Fitting a minibinder to a GCN5-related acetyltransferase

A helix-borne tyrosine was the landmark of this site, with binder side chains from several strands gathered around its ring. It belongs to the target, a GCN5-related N-acetyltransferase from Bacillota, possibly just one domain of the protein. The binder was a 65-residue miniprotein. All structures and binding outcomes here were computed, and none was measured in an experiment.

Target sequence: MNLRDIKEGDAGQILELVKICGPYVAPYNVYAYWILENYYSSTCKVVEDLNRIIGYVSGMPSVDKGTLFIWQICVHNDYRGKGVATLLLDSLFKKAKEYMFEKIELSISESNYASQKLFKNYSEKNNLKIIEINRCVFGDITEIVYEISLT

Starting binder: MIRKRKRRIRIDKETYTVEQLSGEFSPEEVKALMNEYQFLGPPFRDEETGELRFLAIFFLLEKEN

A model of the two together, with the target as the first chain:
């Protein structure tokens, strides 16, 4: 397995991965992933195996000073339980510290218990403070906004 | 201000027309546009009101034949 930054040409494979990572990671059209590879490549990571993208995480700097926002993370079902999500998060959090970000923010559906556990466990293991800072209602979905301090 | 732009782009050997709206949006504007568009843009908070805002790009993609 090979960890790297997202690069030009990845958009289609990332979309295909996201399409099979339901239900909490919604596939966008391919232009979204083209935007990532062209404008956000330094804060987006993939894991490859046998020239296939099997894990992906996207981060985007926020207008809020010192804040990196995690948009999507997903791992191919056949690669779950092998530490791929941890590899992706380790790489992204290291990059965030290198770029002098002070915190990471993300929103997680209230019903997405697996993702909430992933980030809470990751933060605890790495001695990072994680707190809920807001809740946003979009139709019948409630998103919990978490902040993870890097300082 | 919201900036409208239309452009042609090639992704994975396919050509698309992209219609794009960019700028700062309220949650109500996001809700109204999501019927037709997708968007990228992290949320942020207005420092005076605490109200959620989005500096975002909304986009509509059409494949060309």
């Amino acid at each position: 397995m090979n960890l790297r930054d997202i690069k030009e040409g990845d958009a289609g494979q990332i979309l295909e991965l996201v399409k099979i990572c339901g239900p909490y990671v919604a596939p966008y059209n391919v232009y979204a992933y083209w935007i990532l590879e062209n404008y956000y490549s330094s804060t987006c990571k993939v894991v490859e195996d046998l020239n296939r993208i099997i894990g992906y995480v996207s981060g985007m700097p926020s207008v809020d000073k010192g804040t990196l926002f995690i948009w999507q993370i997903c791992v191919h079902n056949d690669y779950r339980g092998k530490g791929v999500a941890t590899l992706l998060l380790d790489s992204l959090f290291k990059k965030a510290k290198e770029y002098m970000f002070e915190k990471i923010e993300l929103s997680i559906s209230e019903s997405n218990y697996a993702s909430q556990k992933l980030f809470k466990n990751y933060s605890e293991k790495n001695n990072l403070k994680i707190i809920e800072i807001n809740r946003c209602v979009f139709g019948d979905i409630t998103e919990i906004v978490y902040e993870i301090s890097l300082t | 201000m919201i900036r409208k732009r239309k452009r042609r782009i090639r992704i994975d050997k396919e050509t698309y027309t992209v219609e794009q709206l960019s700028g700062e949006f309220s949650p109500e504007e996001v809700k109204a546009l999501m019927n037709e568009y997708q968007f990228l843009g992290p949320p942020f908070r207005d420092e005076e009101t605490g109200e959620l805002r989005f500096l975002a790009i909304f986009f509509l993609l059409e494949k060309e034949n």

That tyrosine, the target's Tyr31, initially lay against binder Ile9, Ile11, Val18, Phe59 and Leu61 and formed a hydrogen bond with binder Gln20. Nearby, binder Gln38 hydrogen-bonded to the target's Asn29, while binder Leu40 met the target's Ala32, Ile35 and Trp71. A script chose the mutations, all in the binder, and each trial was built on and compared with the best design so far, the current lead.

Trial 1. Phe54Trp improved predicted binding. Neither the old ring nor the larger new one, on the binder's fifth strand, made steady contact with the target, so the contacts did not explain the gain. The variant became the current lead.

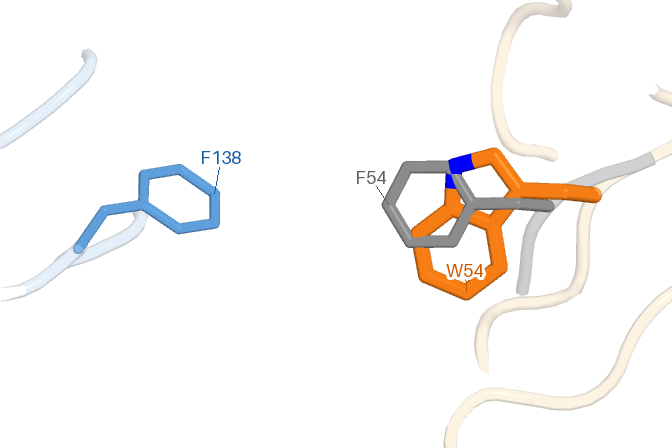
Phe54Trp near the target's Phe138, with the old side chain in gray, the new one in orange and target residues in blue. Each close-up shows one of several predicted models, with close polar atoms joined by dashes; a bond that most other predictions lack is treated as absent in the text.

Trial 2. Gln38Glu/Arg45Glu brought a large predicted loss. Glu38, on the third strand, still bonded to the backbone of the target's Asn29 but lacked glutamine's hydrogen bond to that side chain. Position 45 only grazed the target before and after, and binder Ile11 and Phe59 slipped from the target's Tyr31 and Ile35, respectively. Replacing a neutral amide with a charge at 38 may have been costly, but the mutations were not separated.

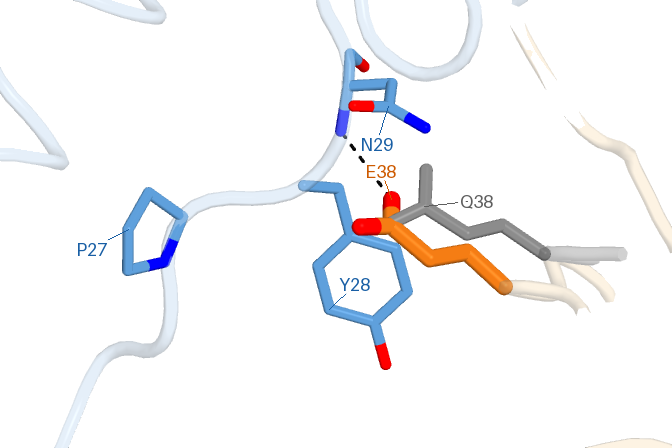
Gln38Glu beside the target's Pro27, Tyr28 and Asn29.

Trial 3. With Leu40Lys, predicted binding was sharply reduced. Leucine had nestled among the target's Tyr28, Ala32, Ile35 and Trp71, whereas the lysine variant could not be placed reliably. Burying a charge among these largely nonpolar side chains probably cost too much in lost contact with water.

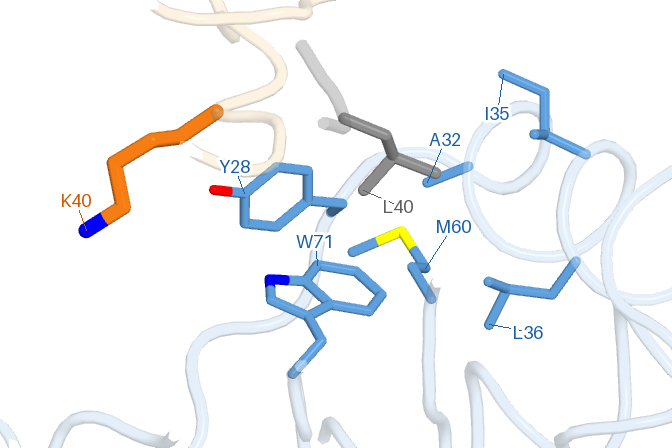
Leu40Lys, overlaid on the earlier design's pose, among the target's Tyr28, Ala32, Ile35 and Trp71.

Trial 4. Arg10Lys/Leu40Ile left predicted binding essentially unchanged. Position 10 had no lasting target contact in either form. Ile40 kept the target's Ile35 and Trp71 and traded Tyr28 and Ala32 for Leu36 and Met60, suggesting that the pocket accepted either branched hydrocarbon. The current lead stayed in place.

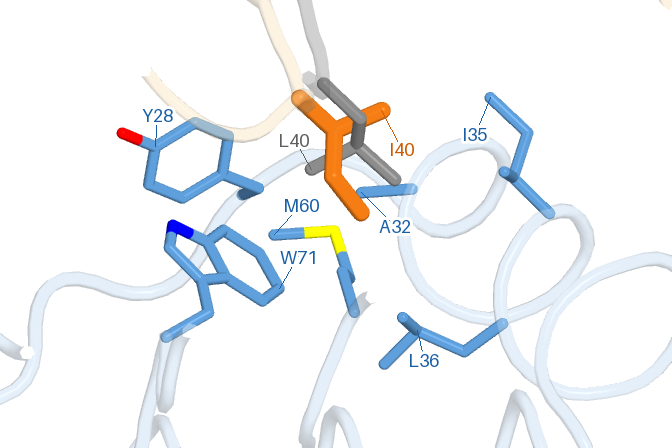
Leu40Ile with the target's Ile35, Leu36, Met60 and Trp71.

Trial 5. Asp12Met/Val18Ile/Leu40Ile/Phe44Leu gave a predicted loss. Met12, in a loop, settled against the target's Gly12, while Ile18 and Leu44 kept their predecessors' partners, the target's Tyr31 and Val63. Ile40 again occupied the pocket, but binder Pro42 lost the target's Met60. Since Ile40 had just been tolerated, the other mutations were likelier causes.

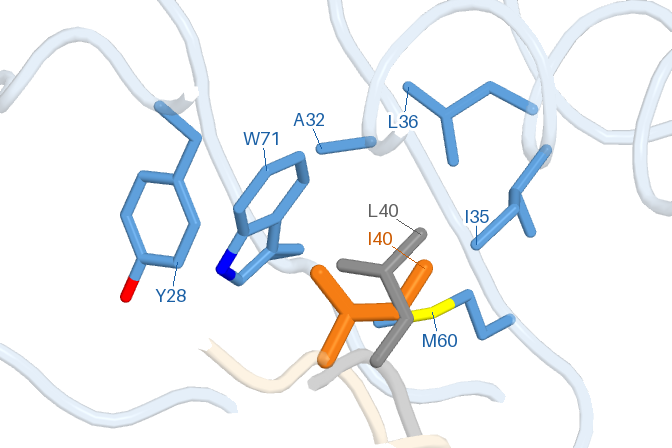
Leu40Ile in the pocket lined by the target's Ile35, Met60 and Trp71.

Trial 6. Gln38Ile reduced predicted binding by a wide margin. No dependable arrangement of the complex emerged. Isoleucine's side chain cannot reproduce glutamine's hydrogen bonding to the target's Asn29, so this single mutation suggested that the polar link helped fix the binder's position.

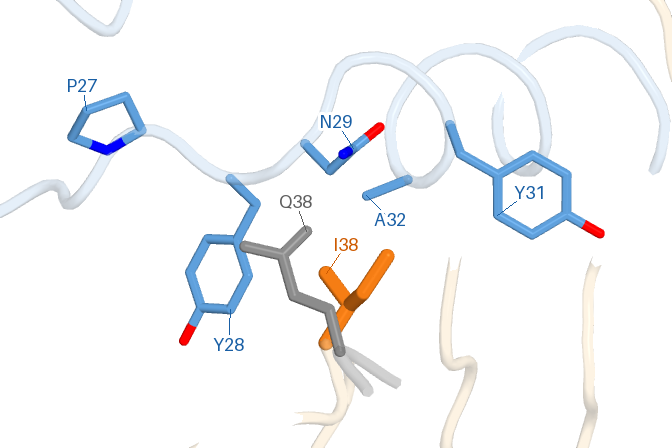
Gln38Ile near the target's Tyr28, Asn29 and Tyr31.

Trial 7. Gln38Leu/Leu40Met produced a large predicted loss. The binder's placement was again uncertain, leaving no new contacts to interpret. Leucine, like isoleucine, removed the amide facing the target's Asn29, which may have been enough. Methionine's fit in the neighboring pocket remained an open question.

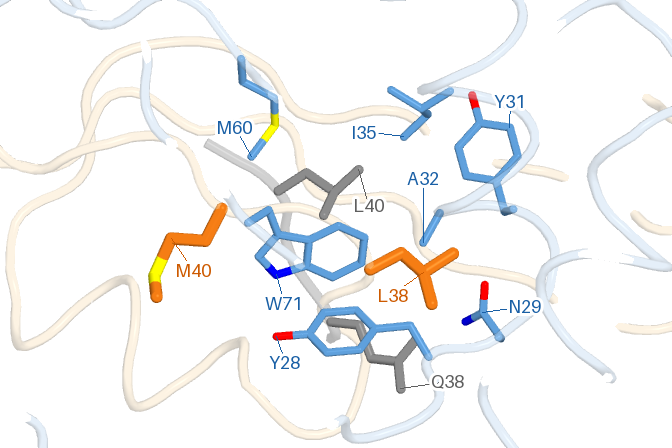
Leu40Met and Gln38Leu, overlaid on the earlier design's pose, near the target's Asn29, Ile35 and Trp71.

Trial 8. After Asp12Glu/Val18Phe/Gln20Leu/Gln38Glu, predicted binding was greatly reduced. The variant had no trustworthy docked structure. Leu20 could not hydrogen-bond to the target's Tyr31, Phe18 added bulk where valine had touched that ring, and Glu38 put a charge by the target's Asn29. Any of these could have contributed, as could the longer acid at 12.

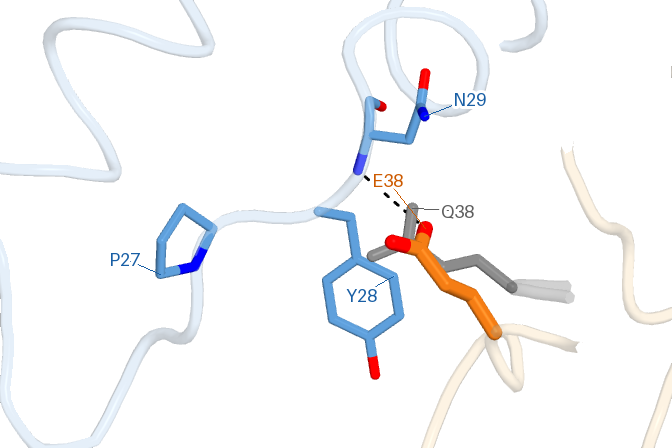
Gln38Glu next to the target's Pro27, Tyr28 and Asn29.

Trial 9. Arg10Lys/Pro27Leu/Glu36Gln/Leu40Ile yielded a predicted gain. On the binder's helix, Leu27 reached the target's Phe138, which proline had not held, and binder Met34 and Trp54 joined it there. Ile40 sat as in trial 4, and positions 10 and 36 stayed clear of the target. Because Arg10Lys/Leu40Ile had been neutral, the comparison pointed to Pro27Leu, Glu36Gln or both, with the nonpolar cluster around Phe138 a plausible reason. The whole set was carried forward.

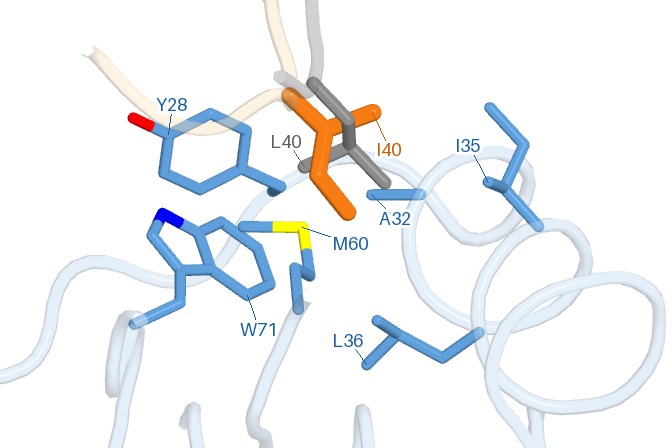
Leu40Ile facing the target's Ile35, Leu36, Met60 and Trp71.

Trial 10. Ile9Val made no appreciable difference to predicted binding. Valine, on the first strand, touched the target's Tyr31 and Trp34 just as isoleucine had, so the extra carbon seemed dispensable. The current lead kept Ile9.

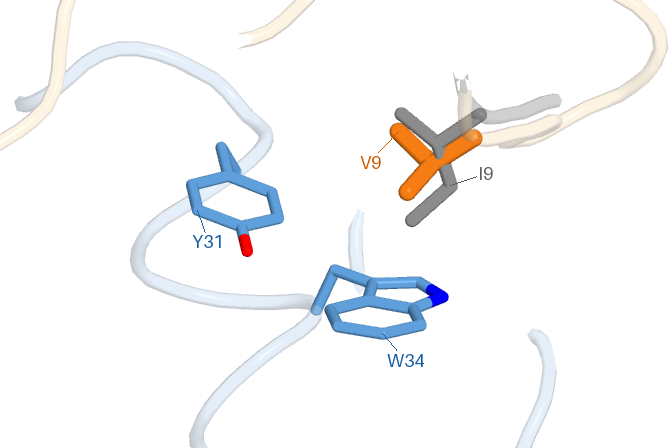
Ile9Val against the target's Tyr31 and Trp34.

Trial 11. Leu27Pro/Gln38Glu/Pro42Val/Trp54Leu reduced predicted binding. Binder positions 27, 34 and 54 all let go of the target's Phe138. In contrast, Val42 preserved proline's contacts with the target's Met60, Ser62 and Phe69, and Glu38 this time retained the hydrogen bonding to Asn29. Dismantling the Phe138 cluster was a likely contributor, though it was not tested alone.

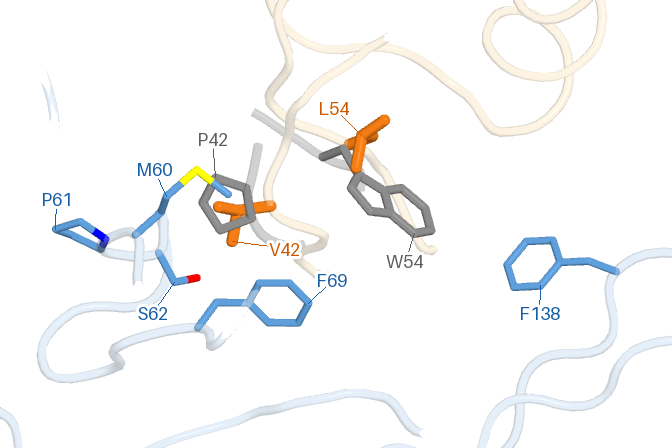
Pro42Val and Trp54Leu with the target's Met60, Ser62, Phe69 and Phe138.

Trial 12. Gln38Arg caused a steep predicted loss. Arginine still leaned on the target's Tyr28 but bonded to neither the backbone nor the side chain of Asn29. Being polar was apparently not enough, and the longer, charged side chain probably could not match glutamine's geometry.

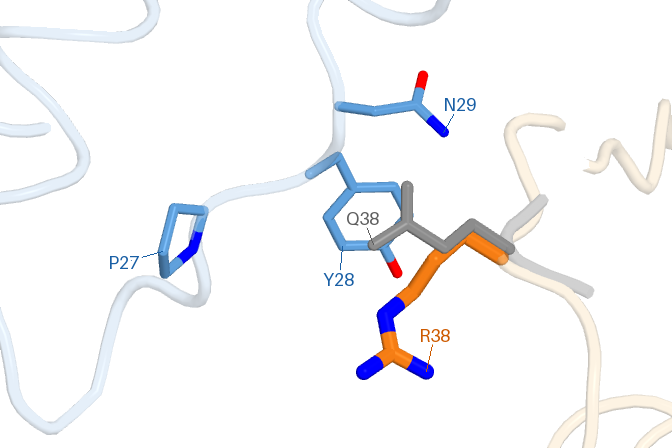
Gln38Arg by the target's Pro27, Tyr28 and Asn29.

Trial 13. For Arg7Asn/Phe44Val/Arg45Met/Leu52Phe, the result was a predicted loss. Phe52 made fuller contact than leucine, reaching the target's Asn134, Cys136 and Val145. However, Val44 shifted from the target's Val63 to Asp64, Met45 exchanged a backbone hydrogen bond with Asp64 for contact with Ile133, and Asn7 lost arginine's light touch on the target. The new packing may not have repaid what the fourth strand gave up.

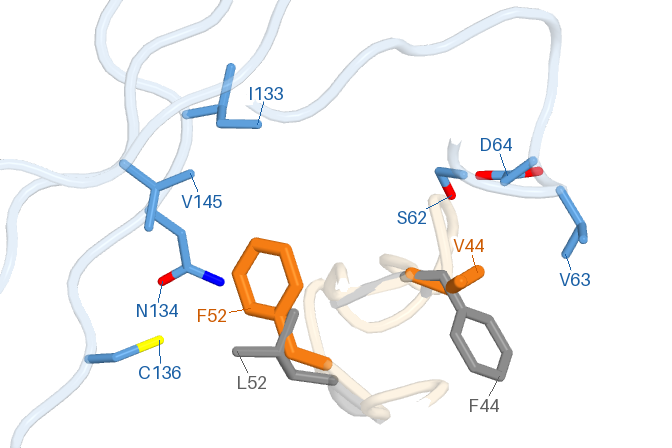
Leu52Phe and Phe44Val near the target's Val63, Asp64, Asn134, Cys136 and Val145.

Trial 14. Val18Leu/Met34Tyr/Phe39Tyr/Ile57Thr reduced predicted binding. Tyr34 held the target's Phe138 and added a hydrogen bond to the Gly139 backbone, Leu18 stayed on the target's Tyr31, and position 39 remained peripheral. But the smaller, polar Thr57 left the target's Ile35, as did binder Phe59, and binder Gln20 lost its bond to Tyr31. These central losses plausibly outweighed the additions, which included a salt bridge from binder Arg45 to the target's Glu105.

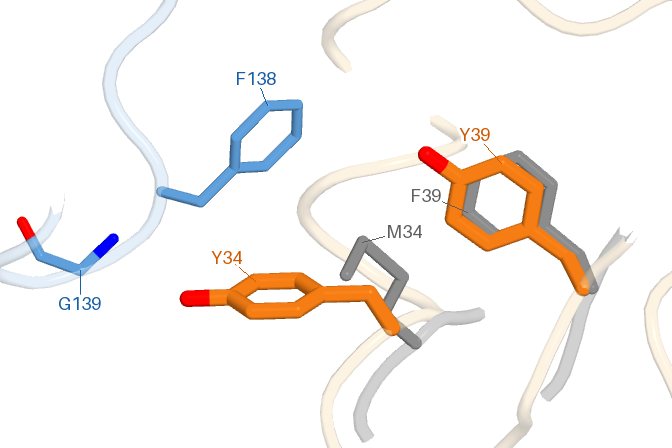
Met34Tyr and Phe39Tyr, shown with the target's Phe138 and Gly139.

Trial 15. Pro43Asp led to a predicted loss. Proline, on the fourth strand, had rested on the target's Phe69, with a backbone hydrogen bond to Ser62. Aspartate lost that bond and merely brushed the ring, while binder Leu27 and Ile40 also shed contacts. A rigid, nonpolar residue probably suited this aromatic neighbor better than a charged one.

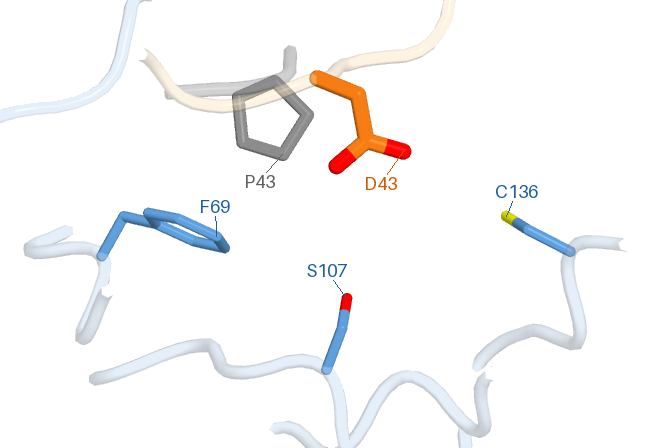
Pro43Asp near the target's Phe69, Ser107 and Cys136.

Trial 16. With Leu21Ile/Gln36Glu/Gln38Glu/Trp54Tyr, predicted binding was reduced. Positions 21 and 36 had no steady target partners, and Glu38 maintained the hydrogen bonding to the target's Asn29. Tyr54 only skimmed the target's Phe138, which tryptophan had pressed against. The smaller ring or the added negative charge could have been responsible.

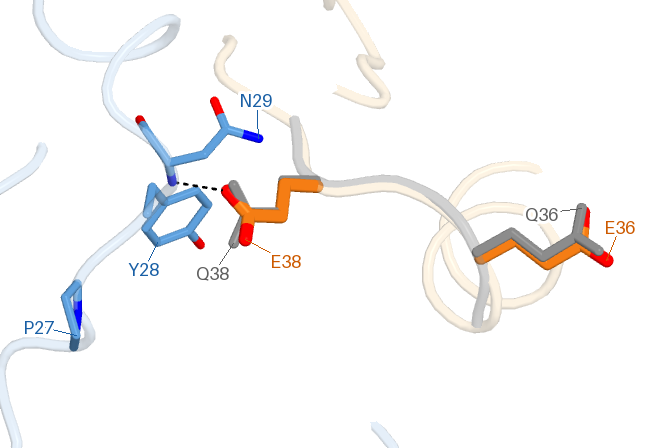
Gln38Glu and Gln36Glu, shown with the target's Pro27, Tyr28 and Asn29.

Trial 17. Arg45Glu/Leu60Lys delivered a predicted gain. Glu45 gave up arginine's backbone bond to the target's Asp64 and hydrogen-bonded to Asn134, as did the backbone of binder Gly50. Binder Leu27 reached the target's Cys136 and binder Val30 joined the Phe138 cluster, although binder Pro43 lost its bond to Ser62. Position 60 stayed off the target. A closer fit along the target's strands may explain the gain, but neither mutation was isolated. Both entered the current lead.

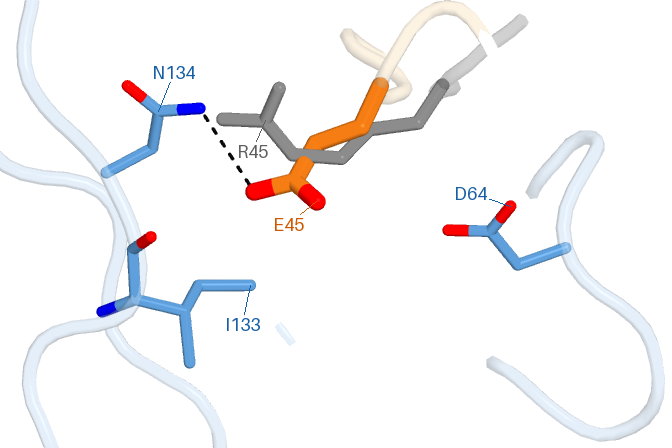
Arg45Glu with the target's Asp64, Ile133 and Asn134.

Trial 18. Met34Gln/Phe44Trp resulted in a predicted loss. The polar Gln34 withdrew from the target's Phe138, and binder Val30 lost that contact too. Trp44 still met the target's Val63, but binder Pro42 came away from Met60. Thinner nonpolar cover at either spot could account for the outcome.

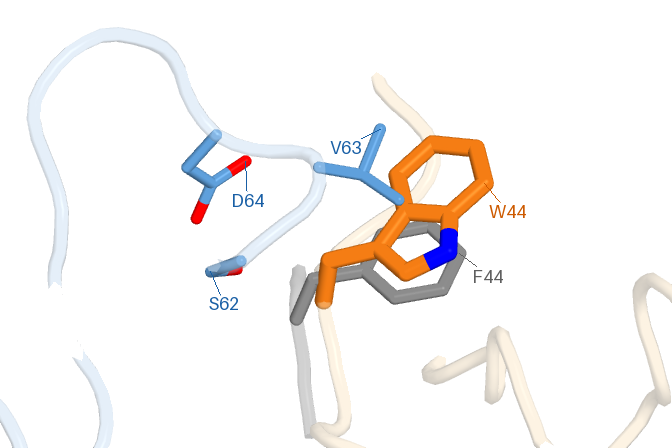
Phe44Trp beside the target's Ser62, Val63 and Asp64.

The best design overall came from trial 17 and carried Arg10Lys/Pro27Leu/Glu36Gln/Leu40Ile/Arg45Glu/Phe54Trp/Leu60Lys. Its predicted binding was greatly improved over the start, and its interface was modelled with confidence.

Final binder: MIRKRKRRIKIDKETYTVEQLSGEFSLEEVKALMNQYQFIGPPFEDEETGELRWLAIFFKLEKEN

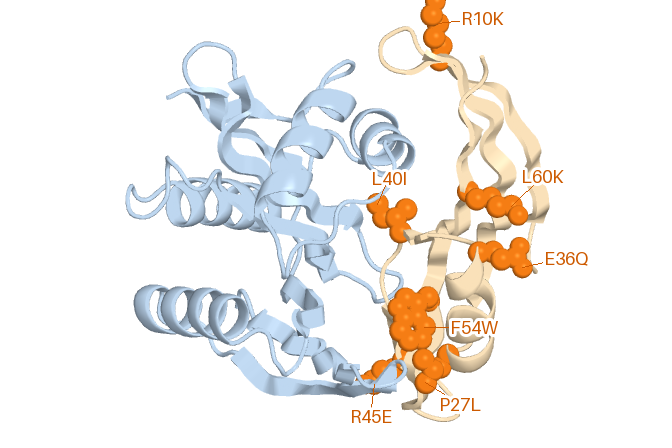
The final complex, with the target in pale blue, the binder in pale orange and side chains that differ from the start as orange spheres.

For this target, the predictions favored glutamine at binder position 38, bonded to the target's Asn29, and leucine or isoleucine at 40, in the pocket by the target's Ile35 and Trp71. Around the target's Tyr31, Trp34 and Ile35, the best design kept nonpolar side chains at binder positions 9, 11, 18, 57, 59 and 61, with Gln20 as a polar partner and valine an acceptable alternative at 9.

The predictions also favored enclosing the target's Phe138 with binder Leu27, Val30, Met34 and Trp54, and keeping binder Pro43 on the target's Phe69. Binder Phe44 on the target's Val63 and Glu45 bonded to Asn134 completed the preferred arrangement, although support for these and the Phe138 cluster came mostly from combined mutations.

The clearest things to avoid were lysine at binder position 40, a hydrocarbon or arginine at 38, and aspartate at 43. Glutamate at 38 appeared only in combinations with reduced predicted binding, and new peripheral contacts did not rescue variants that loosened the established ones.